Target, the fibronectin type III-like domain-containing protein from Phocaeicola coprophilus: MASKGEVLVSCMLKNTGDVKGAEVVQLYVRDKISSVTTPVKALKGFSKVELNPGESRKVTLVLKKDDLKLWNAAMDFVLEPGDFEVFVGASVEDIRLKGNFKVE

Starting minibinder: GLEFIDLEILMIDERDDDGNPVSITLSFLAVDEDGREWQISVDFRYDSSKRVFDVVELSTELPLSDENRRRVIALARKFIAQN

Here is the predicted structure of the unmutated complex.
Amino acid sequence: MASKGEVLVSCMLKNTGDVKGAEVVQLYVRDKISSVTTPVKALKGFSKVELNPGESRKVTLVLKKDDLKLWNAAMDFVLEPGDFEVFVGASVEDIRLKGNFKVE
Amino acid sequence: GLEFIDLEILMIDERDDDGNPVSITLSFLAVDEDGREWQISVDFRYDSSKRVFDVVELSTELPLSDENRRRVIALARKFIAQN
């Protein structure tokens, strides 16, 4: 990923029930290898979505380069090459979708 | 609550001097005929002479037949054309 790159994370939400439903779709990211600390998934974005019965909608959340940077031991704010885990769900404890991407 | 499906990750790896994407990576989950789920990554680079994104690389641990490889690439091209 170049210095001006970004990551678009998309999923489909579907209301398969028979009443109107809503979720706050939340995007968490974890760097599998961190130079400074044990990796913890961190909230990077969210979107509230309300759907009538039978509706589907594509939800897209954007990660910018700064969202993937960390403070290293030298106190520089940097993007390190590596694998990142993506978590999408209704809360940090209610993850529905997982994926990966690599920064080179 | 609502059902969450079809996670797709589109990374813009490089932009030209005008800000146009020229290198992108699409990551998504594919399901084989046995119902197993596989993470797939397809790298594209923009070909200005053809005005399309060409596939540069497909990365997966799924052993793909030539037919299934073509289907994955076609799906990825469809996603790129819609975005």

All structures and binding effects here are inferred by computation, not measured.

## Mutant 1

What does E3->A + F4->V + L7->A + S27->T do to the starting binder?

Predicted binding is greatly reduced, and no reliable pose emerges. Binder F4 originally fills a largely hydrophobic pocket including target L13, V25, V88 and L97, while binder L7 covers target L97 and K98. Shrinking both plausibly leaves too little nonpolar surface buried.

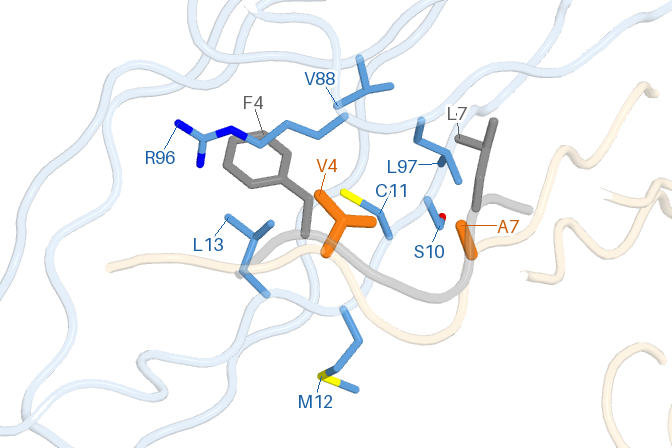
F4->V + L7->A near target L13, V88 and L97, with old side chains gray, new ones orange and target residues blue. In every panel, a dashed line is a polar contact in that particular model; the text goes by what most predictions agree on, which may be fewer bonds.

## Mutant 2

How does F4->I + Q39->Y compare with the incumbent, still the starting design?

Predicted binding is essentially unchanged. Binder I4 keeps target L13 and gains C11 but no longer reaches E23, V25, V88 or L97. Binder Y39 rests on target G99 and N100, which glutamine only grazes, so gains may offset losses.

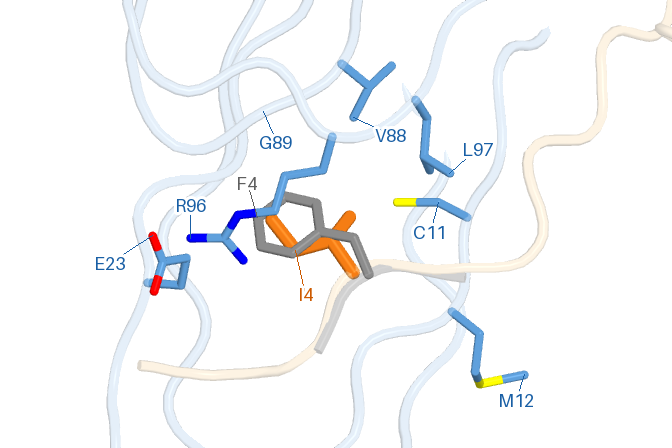
F4->I among target C11, V88, G89 and R96.

## Mutant 3

What follows from E3->W + S27->I?

The predicted effect is neutral. Binder W3 keeps the backbone hydrogen bond to target K14, while its side chain moves to target T16. Binder I27 reaches target F101, but the new contacts bring no net advantage.

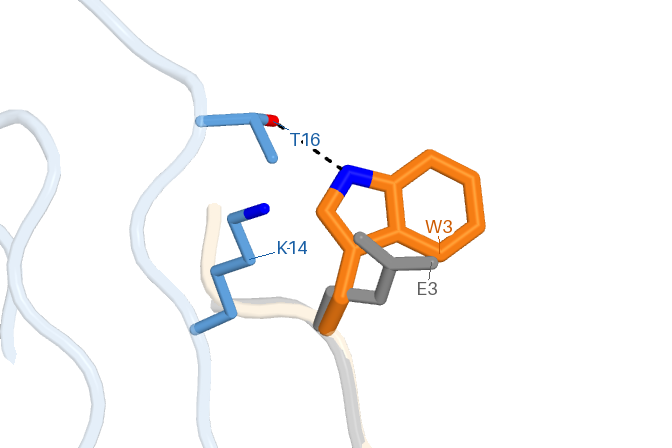
E3->W beside target K14 and T16.

## Mutant 4

What happens with L2->F + L7->W?

Predicted binding stays about level. Binder F2 meets the same target residues as leucine, including L13, A22 and L51. Binder W7 retains target L97 and K98 and adds G99. Both sites appear to accept larger hydrophobic groups.

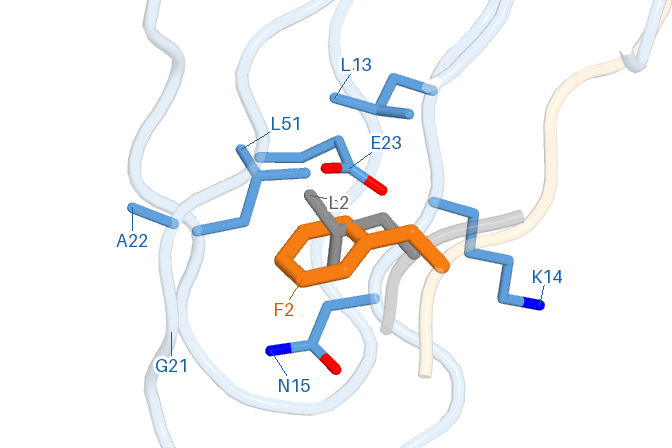
L2->F among target L13, N15, A22 and L51.

## Mutant 5

How does I9->V + D13->E fare?

It leaves predicted binding about the same. Binder V9 keeps target F101 but loses V86, G99 and N100, and binder E13 preserves the backbone bond to target A2. A new salt bridge from binder E37 to target K98 may help compensate.

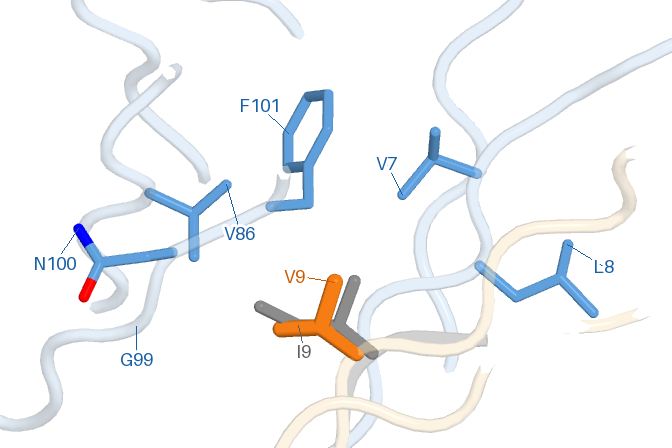
I9->V near target V86, G99, N100 and F101.

## Mutant 6

What is the effect of F4->I + L7->D?

The pair is predicted to weaken binding severely, leaving no dependable pose. Since mutant 2 tolerates binder I4, suspicion falls on aspartate, which would put a charge where leucine covers target L97 and K98. Burying a charge is generally costly.

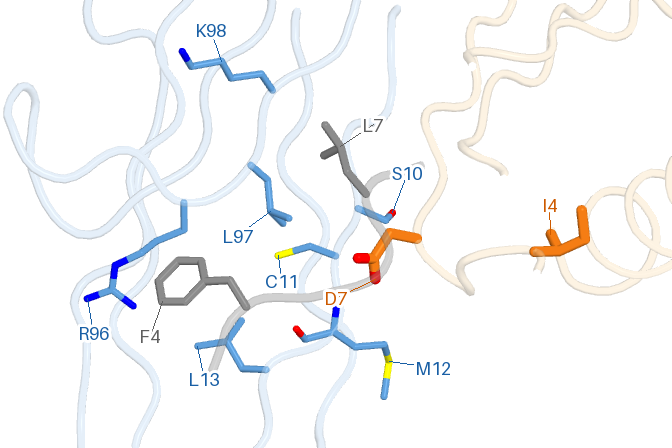
F4->I + L7->D laid onto the incumbent's pose, near target L13, L97 and K98.

## Mutant 7

Where does E3->K + E8->N + D13->E + N83->Q lead?

Predicted binding is reduced, and the binder sits differently. Its backbone bonds to target K14 and S10 disappear, along with the salt bridge to K58. Binder residue 13 pairs with target L8 instead of A2, suggesting that the strands have slipped out of their earlier alignment.

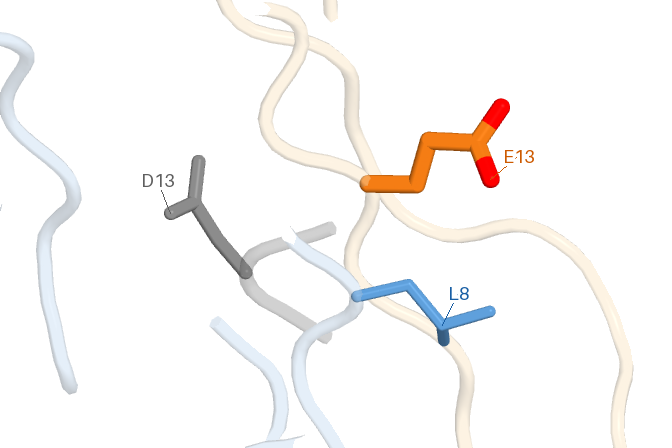
D13->E beside target L8, with the old binder laid onto the new pose.

## Mutant 8

What comes of I5->N + L7->A?

The predicted effect is strongly negative, and the binder cannot be placed with confidence. In the incumbent, I5 lies against target M12, and L7 against target L97 and K98. Losing either hydrophobic side chain, or both, could be responsible.

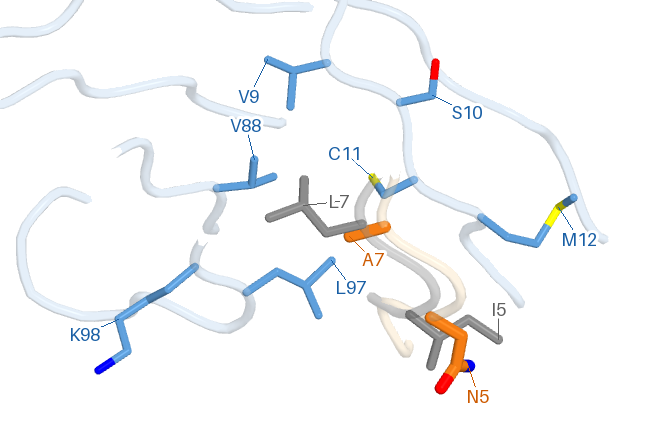
I5->N + L7->A near target M12, L97 and K98.

## Mutant 9

How does the binder respond to L2->M + F4->M?

Predicted binding is improved, making this the incumbent. Binder M2 keeps leucine's contacts, while M4 trades target V88 for A90. Binder G1 gains backbone hydrogen bonds to target T16. Flexible methionines may let the end of the strand settle, though neither is tested alone.

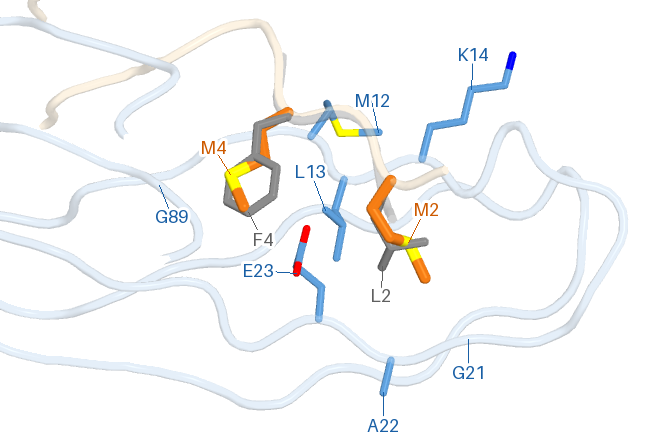
L2->M + F4->M among target L13, A22, E23 and G89.

## Mutant 10

What does M4->F + L10->F do to the new incumbent?

It is predicted to weaken binding. Binder F4 regains target V88, and binder F10 keeps both packing and backbone pairing with target L8. These contacts do not explain the decline.

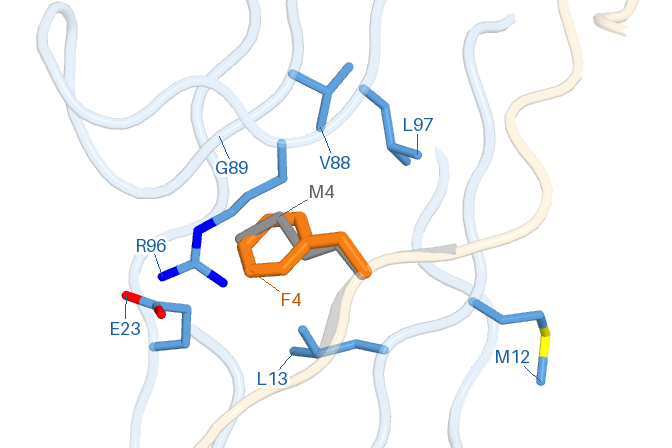
M4->F among target L13, V88, G89 and L97.

## Mutant 11

What about G1->D + L7->A + Q39->N + Q82->K?

Predicted binding is sharply reduced. Binder D1 still bonds to target T16, but A7 touches only target L97, giving up K98. Binder N39 bonds to the target K98 backbone, while K82 makes no stable contact and binder E8 loses its salt bridge to target K58. Thinner loop packing is one plausible cause among several.

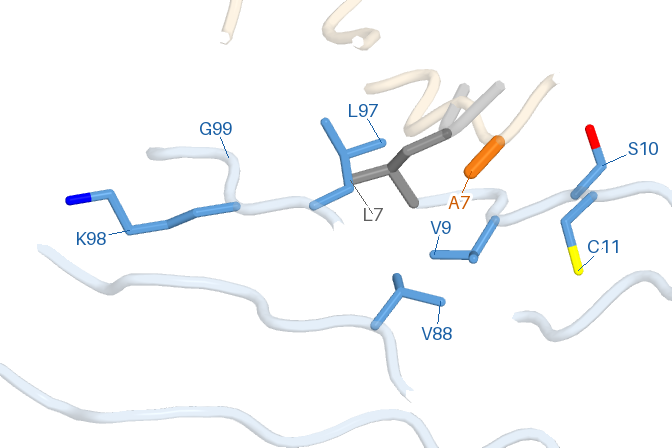
L7->A near target L97, K98 and G99.

## Mutant 12

How does E8->W + I9->M + M11->R + L29->F turn out?

The predicted effect is negative. Binder W8 keeps its backbone bond to target S10 but cannot form the salt bridge to K58. Binder M9 trades target G99 and N100 for V7 and V9, leaving binder F29 to cover the vacated pair. Binder R11 bonds to the target K102 backbone, but its charge may suit the nonpolar target V7 poorly.

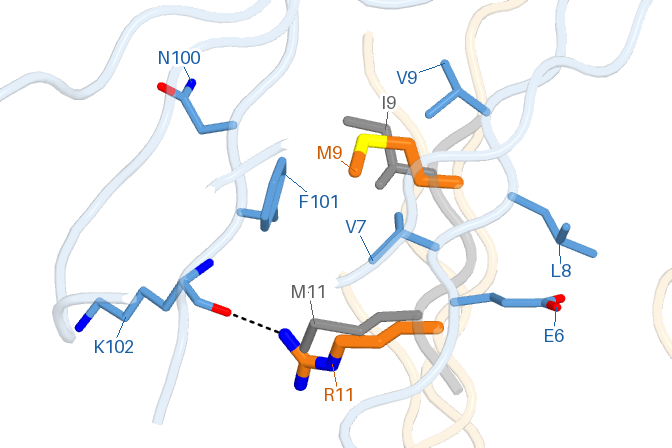
I9->M + M11->R near target V7, V9, F101 and K102.

## Mutant 13

What results from M4->I + L7->S + L10->M + I12->R?

Predicted binding is heavily reduced, with no trustworthy pose. Serine removes the leucine covering target L97 and K98, and the other mutations alter a pocket residue and positions paired with target L8 and E6. Their effects cannot be separated.

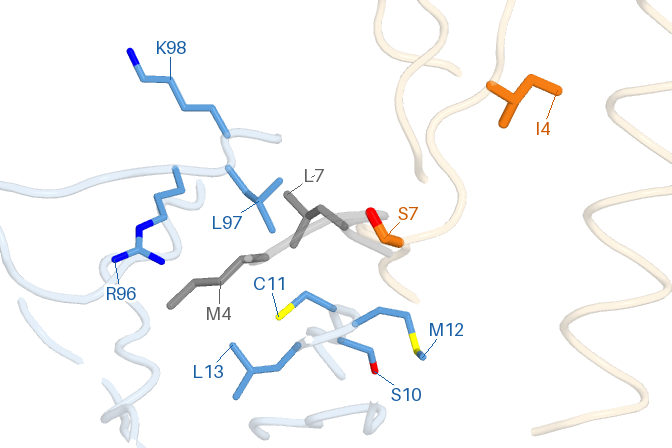
M4->I + L7->S laid onto the incumbent's pose, near target L13, L97 and K98.

## Mutant 14

How does M4->F + E8->L + D13->L + E57->R compare?

It is predicted to strengthen binding, and all four mutations carry forward. Binder F4 again reaches target V88, binder L13 adds a backbone bond to target A2, and binder R57 forms a new salt bridge with target E104. Binder L8 stays paired with target S10 without the bridge to K58, so that bridge appears dispensable here. No single mutation can take the credit.

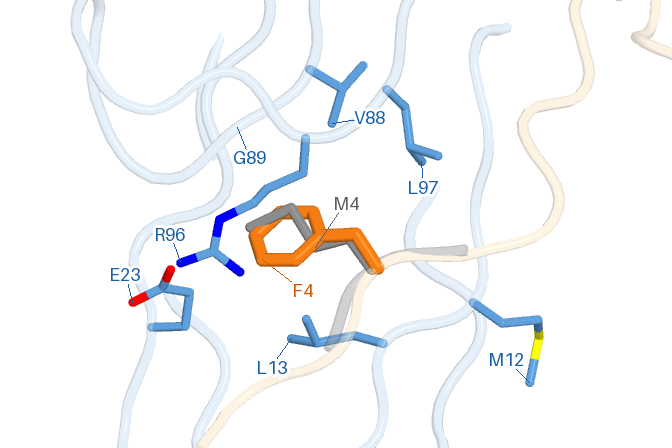
M4->F beside target L13, E23, V88 and R96.

## Mutant 15

What happens on adding G1->V + I12->R?

The predicted effect is strongly negative. Binder V1 keeps its bonds to target T16, but R12 abandons backbone pairing with target E6 for contacts with V7 and K102. The pose shifts, pulling binder L7 off target L97 and K98 and breaking the bond to target S10. Disturbed strand pairing probably outweighs the new contacts.

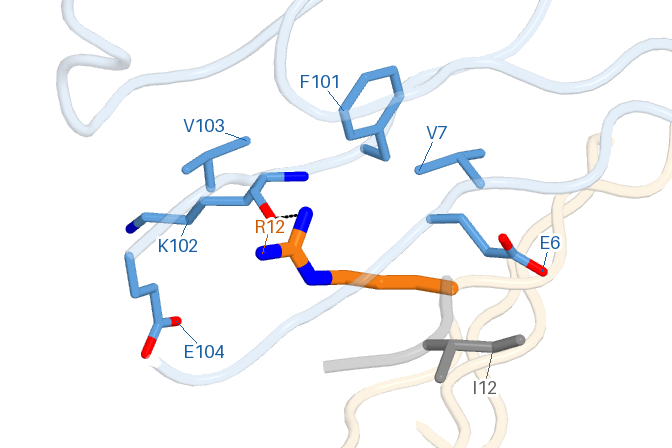
I12->R near target E6, V7 and K102.

## Mutant 16

What does E3->I + L10->Q bring?

Predicted binding is greatly reduced. Binder I3 loses the backbone bond to target K14 and the contact with T16. Binder Q10 leaves target L8 for V9, L97 and K98. Both binder strands thus lose a pairing point, which may explain the drop.

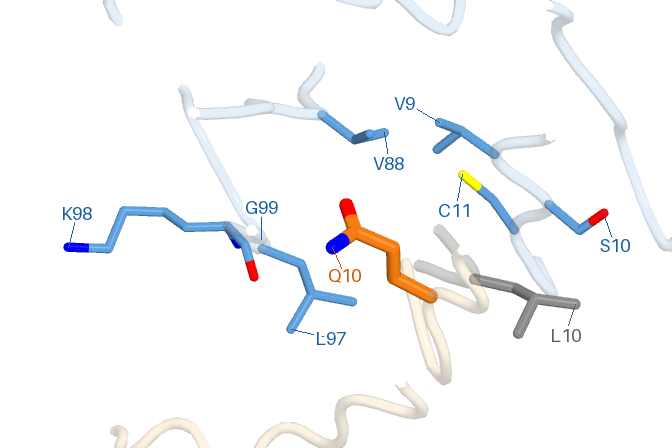
L10->Q near target V9, L97 and K98, with the old binder laid onto the new pose.

## Mutant 17

How does G1->F + L7->G perform?

This pair is predicted to weaken binding. Binder F1 adds a backbone hydrogen bond to target N15, but G7, lacking a side chain, only brushes target L97. The pose shifts and pairing with target S10 is lost, consistent with leucine helping to hold the loop in place.

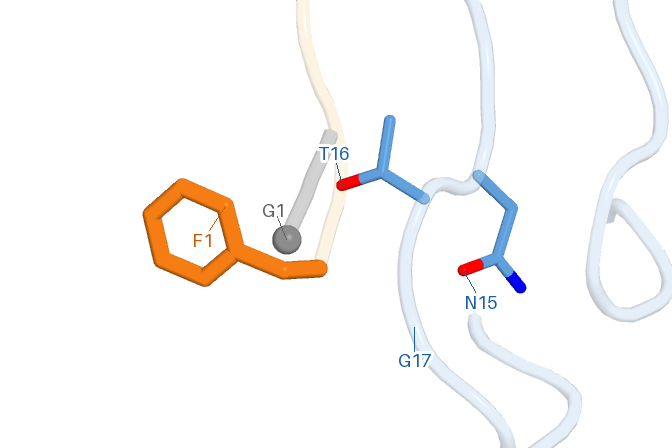
G1->F beside target N15, T16 and G17.

## Mutant 18

What is the outcome of I5->N + S27->V?

Predicted binding is improved, and this becomes the incumbent. Binder N5 keeps the backbone bond to target M12, while binder D6 takes over packing against it. Binder V27, like serine, hardly meets target N100, and binder I12 gains packing on target E6. The cause of the gain is unclear, but it suggests that L7->A is the greater liability in mutant 8.

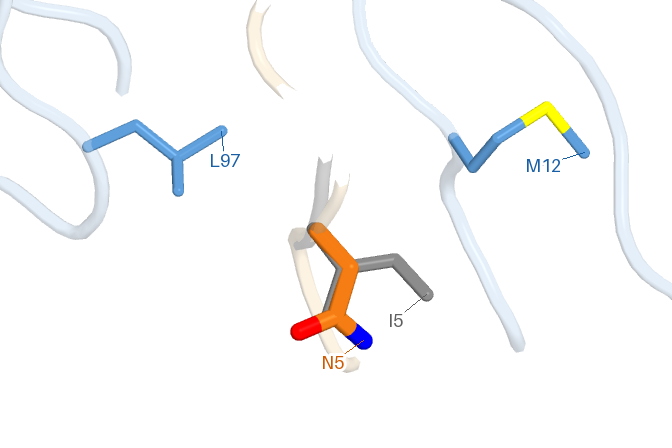
I5->N near target M12 and L97.

## The resulting design

Mutant 18 is the best overall, with predicted binding greatly improved over the start and a confidently modelled interface. It carries L2->M + I5->N + E8->L + D13->L + S27->V + E57->R, with position 4 back at phenylalanine.

Final sequence: GMEFNDLLILMILERDDDGNPVSITLVFLAVDEDGREWQISVDFRYDSSKRVFDVVRLSTELPLSDENRRRVIALARKFIAQN

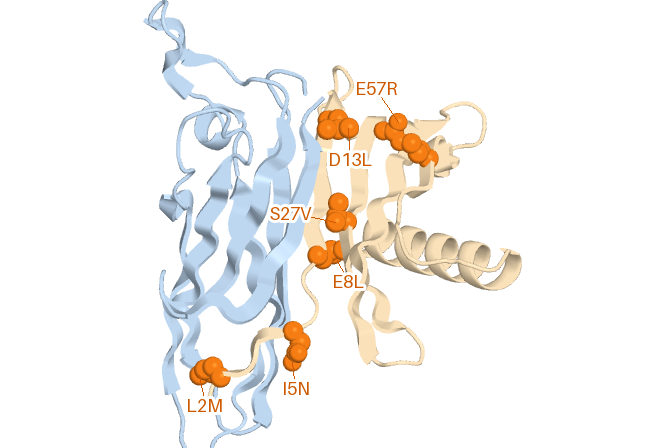
The final complex, with the target pale blue, the binder pale orange and side chains that differ from the start as orange spheres.

## What this target wants

The predictions favor extended backbone pairing: binder positions 1, 3 and 5 with target T16, K14 and M12, and binder positions 8, 10, 12 and 13 with target S10, L8, E6 and A2.

Between these bonds, they favor hydrophobic anchors. Binder position 2 accepts methionine, leucine or phenylalanine against target L13 and L51. Position 4 suits phenylalanine or methionine near target V25 and L97. Position 7 calls for a bulky residue, leucine or tryptophan, over target L97 and K98. Binder I9 and M11 cover target V86, F101 and V7. Polar residues fit at the margins, as with binder N5 and the salt bridges from binder R15 and R57 to target E6 and E104.

Above all, the predictions disfavor a small or charged residue at binder position 7: every mutant with alanine, glycine, serine or aspartate there has reduced predicted binding. Replacing binder G1 or L10, or placing arginine at 12, also accompanies losses each time, although always alongside other mutations.